# Mutating a minibinder against a resolvase-type recombinase domain

The binder covers a surface formed by helices, strands and loops of the target, a resolvase/invertase-type recombinase catalytic domain-containing protein from Amycolatopsis. This surface combines aromatic and aliphatic side chains with exposed backbone and several charged groups.

Target sequence: MTEMTWLYNPAERGQSAEAWAIYRELFTKGITAAYIDLNDIGWNGDRQLSLRNFAALWRTYAAAGARHLVVFGGAADGEVAREYAALVPDAVLTVRRV

Starting binder, a 71-residue minibinder: MLSEEEKEKLIRIALQLQRNLRNMGYTGKEIMELIEKMADEDDDEGISYADIAEVIEENKDEEEFKLFRED

Modelled complex:
């Protein structure tokens, strides 16, 4: 089971203080987590490329021992989160506004 | 053959990988070993880990890539 936290932040690109605070809090709880910024893995409007890169990155982080995934930079539509969550085996999706 | 634009985007991915794996406690050496393992397991459906490893090797002397060399 992999917990996946999807952060709404349409006004931010890259790393925001709120997203980093959430990510750091997981480490203070002893939870090994990974962080994916969607703004850096897709380009030219190619969502299929973004999805493939997302899956490849998660596979690496899972192999490294991550049990939680924090996703930032997604569109303001939480329904997109389901499409990305489908790429994470046994994902339990939590959507948060930040 | 990768264009300059494609290399720049792969550099961003490589640096994000490094930051994540270092936060998990991995050294630069361990990070490279993992990337190379993933490259051996890649299929061709996205940006390949072989291309990422190549970009890292091409930029090993750059200051941004010093963390891949810290042991």
């Amino acid at each position: 089971m992999t917990e996946m936290t999807w952060l709404y932040n349409p006004a931010e690109r890259g790393q925001s203080a709120e997203a980093w605070a959430i990510y750091r809090e997981l480490f203070t709880k002893g939870i090994t987590a990974a962080y994916i910024d969607l703004n850096d893995i897709g380009w030219n409007g190619d969502r299929q490329l973004s999805l493939r890169n997302f899956a490849a990155l998660w596979r690496t982080y899972a192999a490294a021992g991550a049990r939680h995934l924090v996703v930032f930079g997604g569109a303001a539509d939480g329904e997109v989160a389901r499409e990305y969550a489908a790429l994470v085996p046994d994902a339990v999706l939590t959507v948060r506004r930040v | 053959m990768l264009s300059e634009e494609e290399k720049e985007k792969l550099i961003r991915i490589a640096l994000q990988l490094q930051r994540n794996l270092r936060n998990m406690g991995y050294t630069g050496k361990e990070i490279m070993e993992l990337i190379e393992k993933m490259a051996d397991e890649d299929d061709d459906e996205g940006i390949s880990y072989a291309d990422i490893a190549e970009v890292i090797e091409e930029n090993k002397d750059e200051e941004e890539f010093k963390l891949f060399r810290e042991d």

All structures and binding effects described here are computed, and none is measured. Each variant is compared with its parent, the best design up to that point. Mutations are always in the binder, and the partners named for binder residues belong to the target.

## 1. L21F, Y26H, L34M and D42L

Binder Leu21 packs against target Tyr61, Tyr26 hydrogen-bonds to the Ala64 backbone, Leu34 touches Thr60, and Asp42 has no steady partner. The variant complex is predicted to be about as tight as the parent's, so the parent stays. Phe21 adds Thr60 and Ala64, His26 keeps the hydrogen bond, Met34 shifts to Ala63, and Leu42 reaches Ala56, all without net benefit.

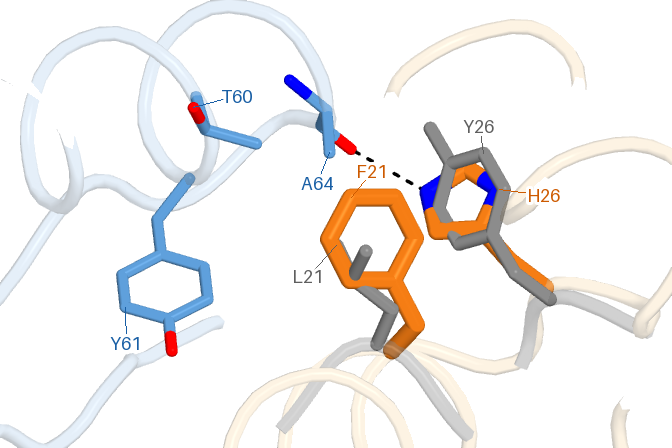
L21F and Y26H near target Thr60, Tyr61 and Ala64, with old side chains gray, new ones orange and target residues blue. The close-ups each come from a single predicted structure, whose polar contacts are dashed; the text counts only contacts that most of the models share.

## 2. R19K and D42N

Arg19, in the binder's first helix, rests on target Trp20, while loop residue Asp42 makes no lasting contact. This variant is predicted to bind more tightly and becomes the parent. Lys19 packs against Tyr35, and Asn42 remains without a partner. The new packing or the removal of a negative charge may help, but the two cannot be separated.

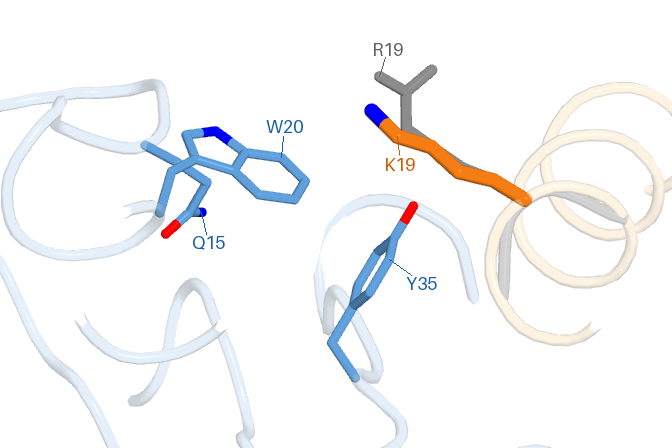
R19K with target Gln15, Trp20 and Tyr35.

## 3. Q16R and L34F

Binder Gln16 lies along target Tyr35, Ile36 and Asp37, hydrogen-bonding to the Asp37 backbone, and Leu34 touches Thr60. In the screen, the pair is predicted to weaken binding and is discarded. Arg16 contacts Trp20 and Tyr35 and forms a salt bridge with Asp40, while Phe34 moves to Ala64. The salt bridge may be poor compensation for the lost backbone bond.

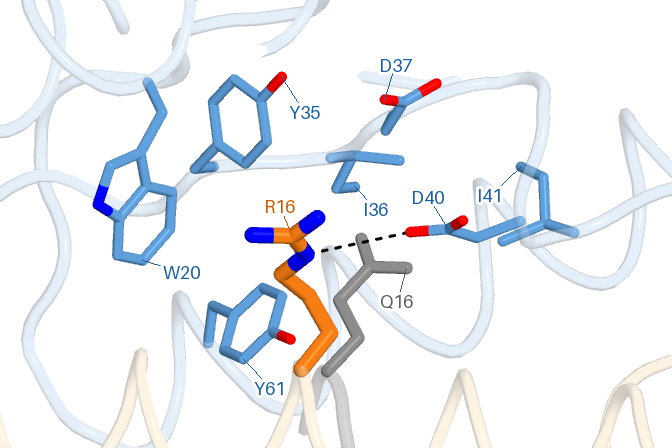
Q16R with target Trp20, Tyr35, Ile36, Asp37 and Asp40.

## 4. E5D, N23M, D44I and S48L

Binder Glu5 grazes target Asn44, and Asn23 hydrogen-bonds to Tyr23 and touches Phe27. Asp44 and Ser48, in the third helix, have no steady partners. The mutations tighten the binder's predicted hold, and all are carried forward. Met23 packs on Tyr23 and Phe27, Ile44 on Arg52, and Leu48 on Asn53 and Leu57, while Asp5 only brushes Trp43. Together, the new nonpolar side chains probably bury more of the target.

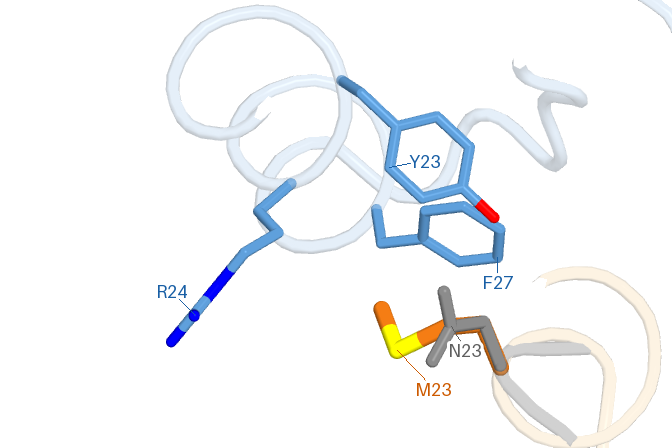
N23M with target Tyr23, Arg24 and Phe27.

## 5. E6L and L48S

Binder Glu6 packs against and hydrogen-bonds to target Trp43, and Leu48 covers Asn53 and Leu57. The predicted effect on binding is a reduction, and the parent is retained. Leu6 still touches Trp43 but cannot form the hydrogen bond, and Ser48 loses contact. This fits a useful packing role for Leu48, although E6L may share the cost.

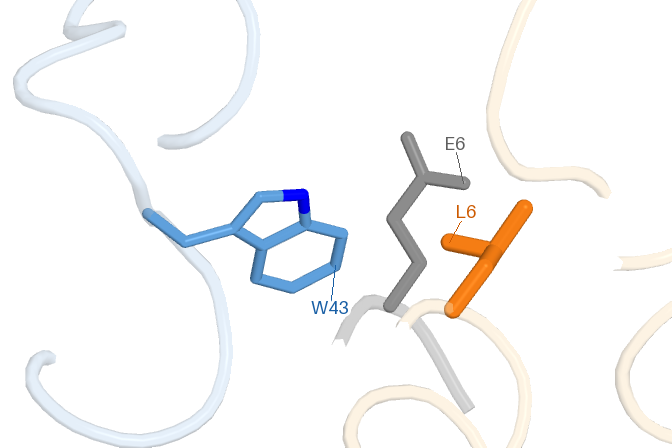
E6L with target Trp43.

## 6. M23F and Y49D

Binder Met23 rests on target Tyr23 and Phe27, while Tyr49 packs on Ala56 and hydrogen-bonds to its backbone and to Thr60. The modelled complex is less tight than the parent's, and the variant is dropped. Phe23 keeps both aromatic partners, whereas Asp49 makes no steady contact. Losing the tyrosine's reach and hydroxyl group is the likelier cause.

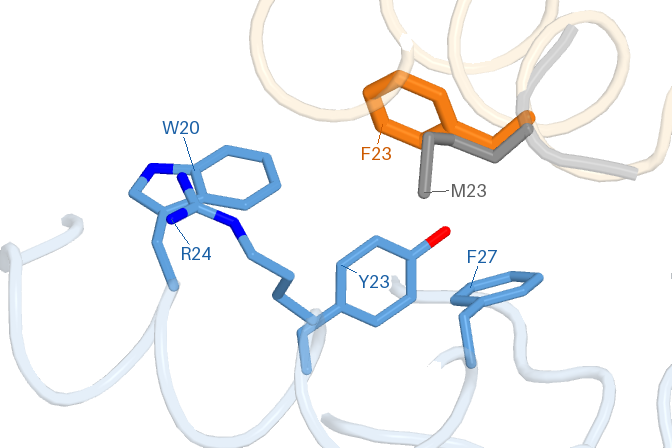
M23F with target Trp20, Tyr23, Arg24 and Phe27.

## 7. I44G and L48T

Binder Ile44 packs on target Arg52, and Leu48 on Asn53 and Leu57. This variant is expected to bind less tightly, so the parent stands. Neither Gly44 nor Thr48 keeps a steady contact. Both appear too short to reach the target helix, and glycine may also destabilize the binder's own helix.

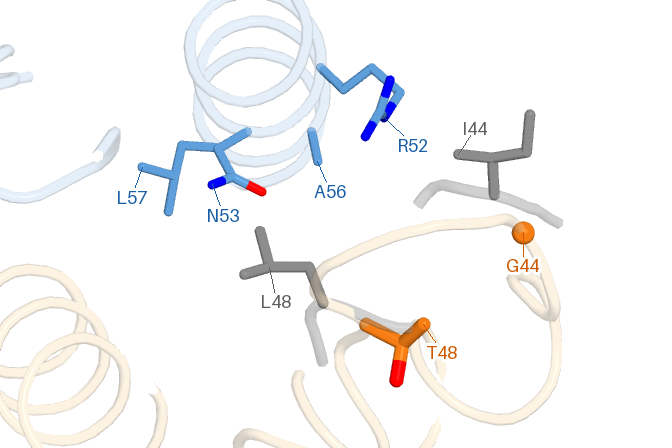
I44G and L48T with target Arg52, Asn53, Ala56 and Leu57.

## 8. K9D and L48M

Binder Lys9 hydrogen-bonds to the target Asn39 backbone and packs on Asp40 and Trp43, while Leu48 meets Asn53 and Leu57. The screen predicts weaker binding, and neither mutation is kept. Met48 preserves those contacts and adds Ala56, but Asp9 only skims the target loop, and binder Glu6 loses Trp43. A short acidic side chain near target Asp40 is the more plausible liability.

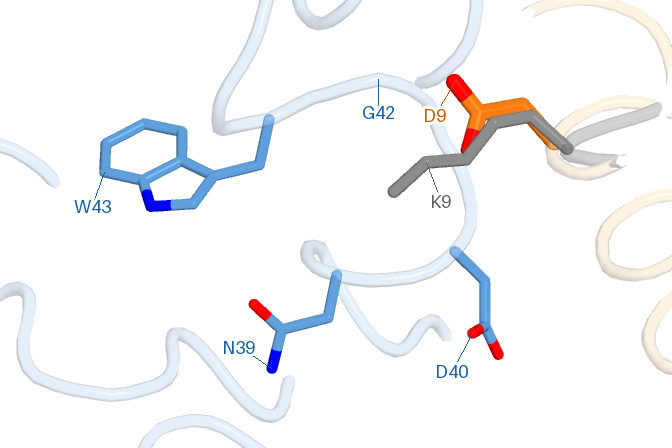
K9D with target Asn39, Asp40, Gly42 and Trp43.

## 9. L17R, Y26D, L34F and E41R

Binder Leu17 packs on target Tyr61, Tyr26 on Ala64 and Leu34 on Thr60, while Glu41 lightly brushes Arg59. The mutations leave the predicted hold far looser and are rejected. The variant cannot be placed reliably on the target, so its contacts are unknown. Burying a charge at position 17 could be costly, but any of the mutations may contribute.

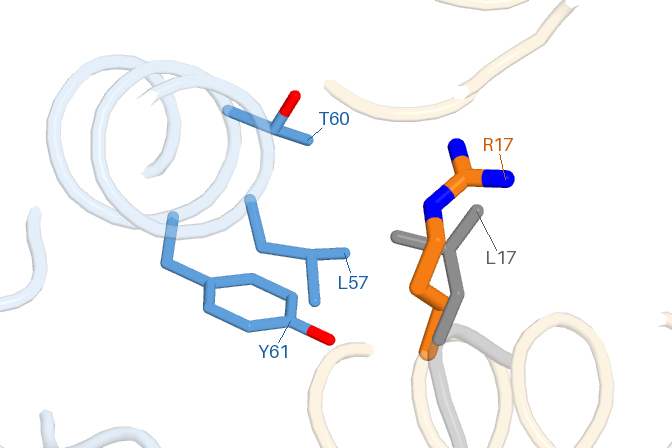
L17R with target Leu57, Thr60 and Tyr61.

## 10. L17W and K19N

Binder Leu17 sits against target Tyr61, and Lys19 against Trp20. The computed effect on binding is a large reduction, leaving the parent in place. Trp17 touches Leu57, Thr60 and Tyr61, while Asn19 loses contact. The bulky indole may crowd this site despite its added contacts, though the loss at position 19 could also matter.

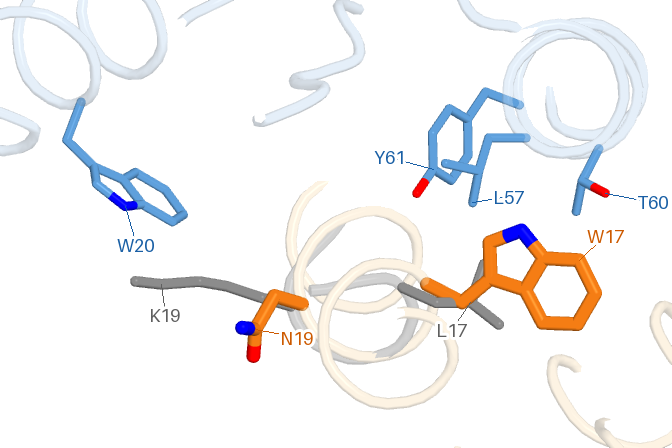
L17W and K19N with target Trp20, Leu57, Thr60 and Tyr61.

## 11. L10K and L21I

Binder Leu10 packs on target Trp43, and Leu21 makes marginal contact with Tyr61 and Ala64. The variant complex is predicted to be much less tight and is set aside. Lys10 still meets Trp43 and Ile21 packs on Tyr61, although binder Ile13 loses Leu57. These contacts do little to explain so large a drop; the new charge or beta-branching might disturb the first helix.

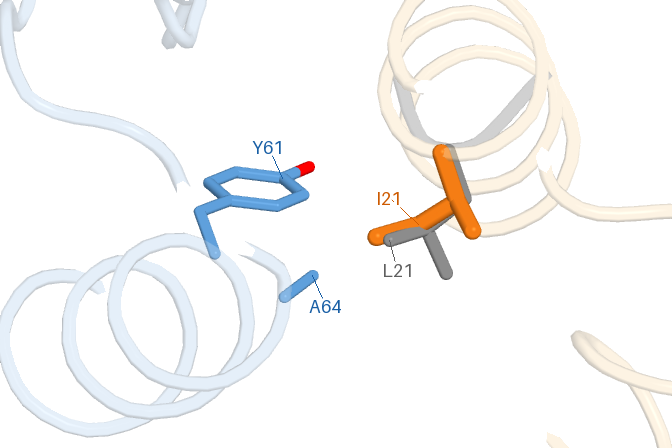
L21I with target Tyr61 and Ala64.

## 12. D5E and L17F

Binder Asp5 grazes target Trp43, and Leu17 packs on Tyr61. This variant is predicted to bind about as tightly as the parent, which is kept. Glu5 remains peripheral, and Phe17 contacts Leu57, Thr60 and Tyr61. The site seems to accommodate a phenyl ring in this setting without rewarding the extra bulk.

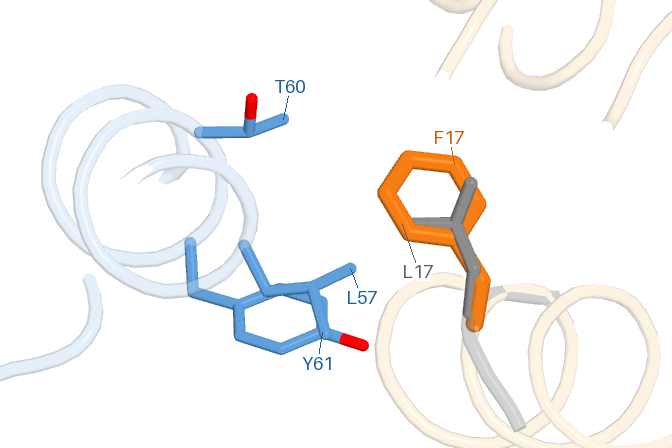
L17F with target Leu57, Thr60 and Tyr61.

## 13. K9L, M32L, I44E and E45S

Binder Lys9 engages target Asn39, Asp40 and Trp43, and Met32 has no steady partner. Ile44 packs on Arg52, while Glu45 touches Ala56 and forms a salt bridge with Arg59. In the screen, the set is predicted to weaken binding and is not adopted. Leu9 packs on Ile41, Gly42 and Trp43, Ser45 hydrogen-bonds to Arg59, and neither Leu32 nor Glu44 holds a contact. Lost packing on Arg52 and Ala56 may account for the decline.

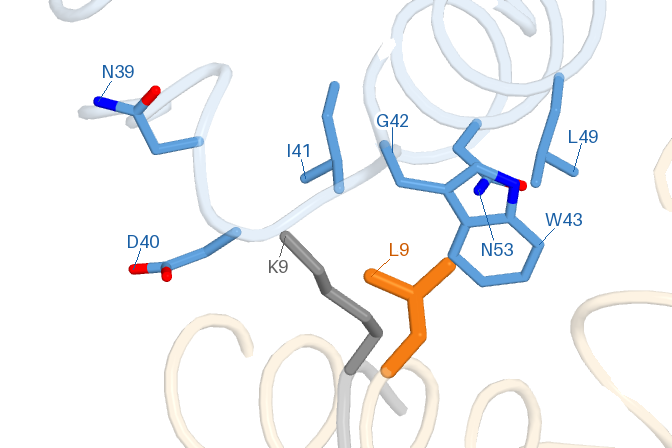
K9L with target Asn39, Asp40, Ile41, Gly42 and Trp43.

## 14. K9L and E45A

Binder Lys9 again starts against target Asn39, Asp40 and Trp43, and Glu45 against Ala56 and Arg59. The pair leaves the predicted hold tighter, and this variant becomes the parent. Leu9 packs on Ile41, Gly42 and Trp43, and Ala45 keeps Ala56 without the salt bridge. Nonpolar packing apparently outweighs the lost polar bonds. Since variant 13 also carries K9L, its decline probably stems from M32L, I44E or serine at position 45.

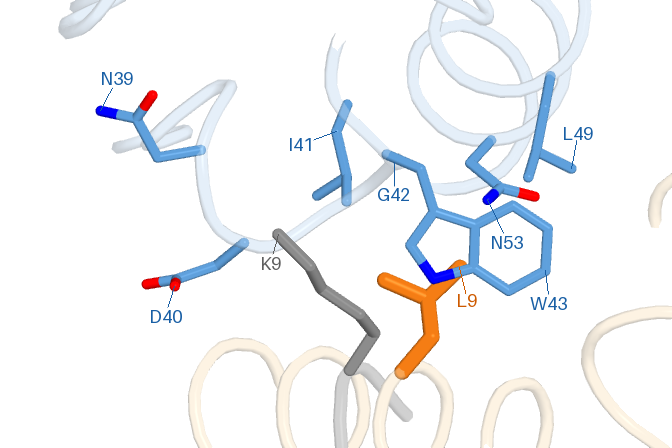
K9L with target Ile41, Gly42, Trp43, Leu49 and Asn53.

## 15. K19R and N20S

Binder Lys19 lightly touches target Trp20. Binder Asn20 packs on Tyr35 and Tyr61 and hydrogen-bonds to Tyr23, Tyr61 and the Tyr35 backbone. The predicted effect is a reduction in binding, so the parent remains. Arg19 stays marginal, while Ser20 keeps its bonds to Tyr23 and Tyr35 but loses the Tyr61 bond and the Tyr35 packing. Serine may fill the site too sparsely, and K19R also reverses part of an earlier favorable pair.

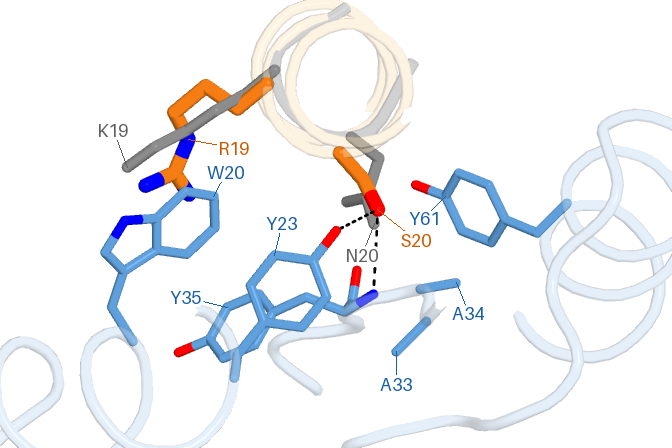
N20S and K19R with target Trp20, Tyr23, Ala34, Tyr35 and Tyr61.

## 16. R12Y, I13V, L17F and L48Y

Binder Arg12 forms a salt bridge with target Asp40, Ile13 packs on Ile41 and Leu57, Leu17 on Tyr61, and Leu48 on Asn53. The modelled complex is far less tight, and the variant is discarded. Tyr12 touches Asp40 without the charge pairing, Val13 loses Leu57, Phe17 adds Leu57 and Thr60, and Tyr48 stays on Asn53. L17F is tolerated in variant 12, which points toward the other mutations or their combination with it.

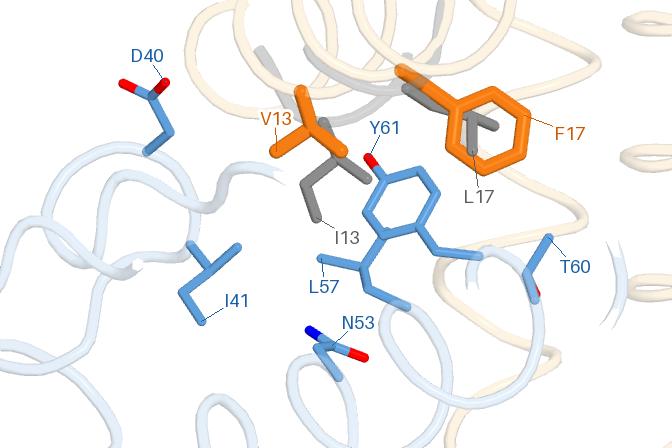
I13V and L17F with target Ile41, Leu57, Thr60 and Tyr61.

## 17. N20T and M38A

Binder Asn20 hydrogen-bonds to target Tyr23, Tyr61 and the Tyr35 backbone, while Met38, in the second helix, only brushes Arg59 and Thr60. This variant is predicted to bind more tightly and becomes the parent. Thr20 keeps only the backbone bond and packs on Ala34 and Tyr61, and Ala38 remains marginal. Threonine's methyl group may supply packing that serine lacks, although M38A could share the credit.

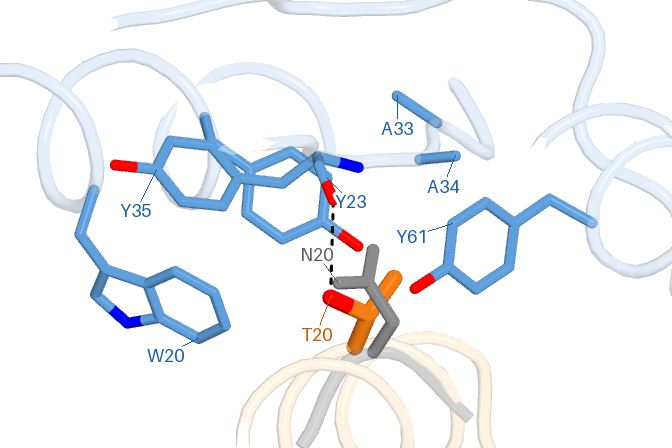
N20T with target Tyr23, Ala34, Tyr35 and Tyr61.

## 18. R12H and M24F

Binder Arg12 pairs with target Asp40, and Met24 nestles among Phe27, Thr32, Ala64 and Ala66. The screen predicts much weaker binding, and the parent is retained. His12 loses the salt bridge. Phe24 adds Ala33, Ala34 and Tyr61, but binder Thr20 and Tyr26 lose their hydrogen bonds to the target backbone. The rigid ring may push these neighbors out of position, compounding the lost charge pair.

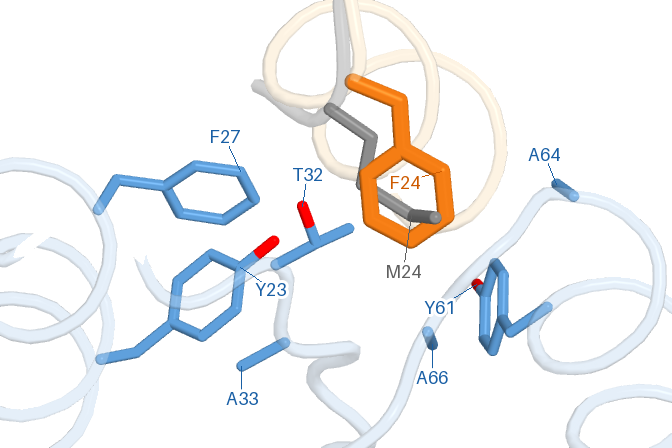
M24F with target Phe27, Thr32, Ala33, Tyr61, Ala64 and Ala66.

## The final design and the target's preferences

Variant 17 is the best design overall, with a confidently modelled interface and far better predicted binding than the start. It carries E5D, K9L, R19K, N20T, N23M, M38A, D42N, D44I, E45A and S48L.

Final sequence: MLSEDEKELLIRIALQLQKTLRMMGYTGKEIMELIEKAADENDIAGILYADIAEVIEENKDEEEFKLFRED

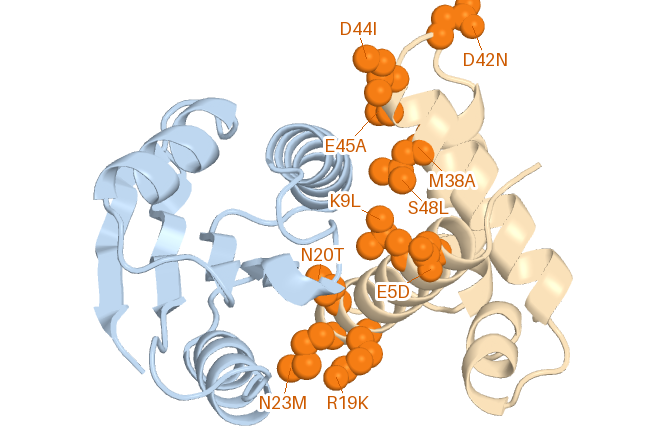
The final complex, with the target pale blue, the binder pale orange and side chains that differ from the start as orange spheres.

Because mutations come in groups, preferences at single positions are inferences. The predictions favor medium-sized nonpolar side chains along the binder's first helix: Leu9 against target Ile41 and Trp43, Ile13 against Ile41 and Leu57, Leu17 and Leu21 against Tyr61, and Met23 and Met24 around Phe27. In the third helix, they favor Ile44, Ala45 and Leu48 against target Arg52, Ala56 and Asn53, respectively.

The favored polar groups largely address exposed backbone: binder Gln16 bonds to target Asp37, Thr20 to Tyr35, Tyr26 to Ala64, and Tyr49 to Ala56 as well as to Thr60. Binder Arg12 appears worth keeping opposite target Asp40, whereas the salt bridge from position 45 is dispensable.

The predictions argue against acidic residues at binder positions 9, 44 and 49, positive charge at 10 or 17, and short side chains at 44 or 48. They also discourage tryptophan at 17 and phenylalanine at 24, where added contacts accompany much weaker predicted binding.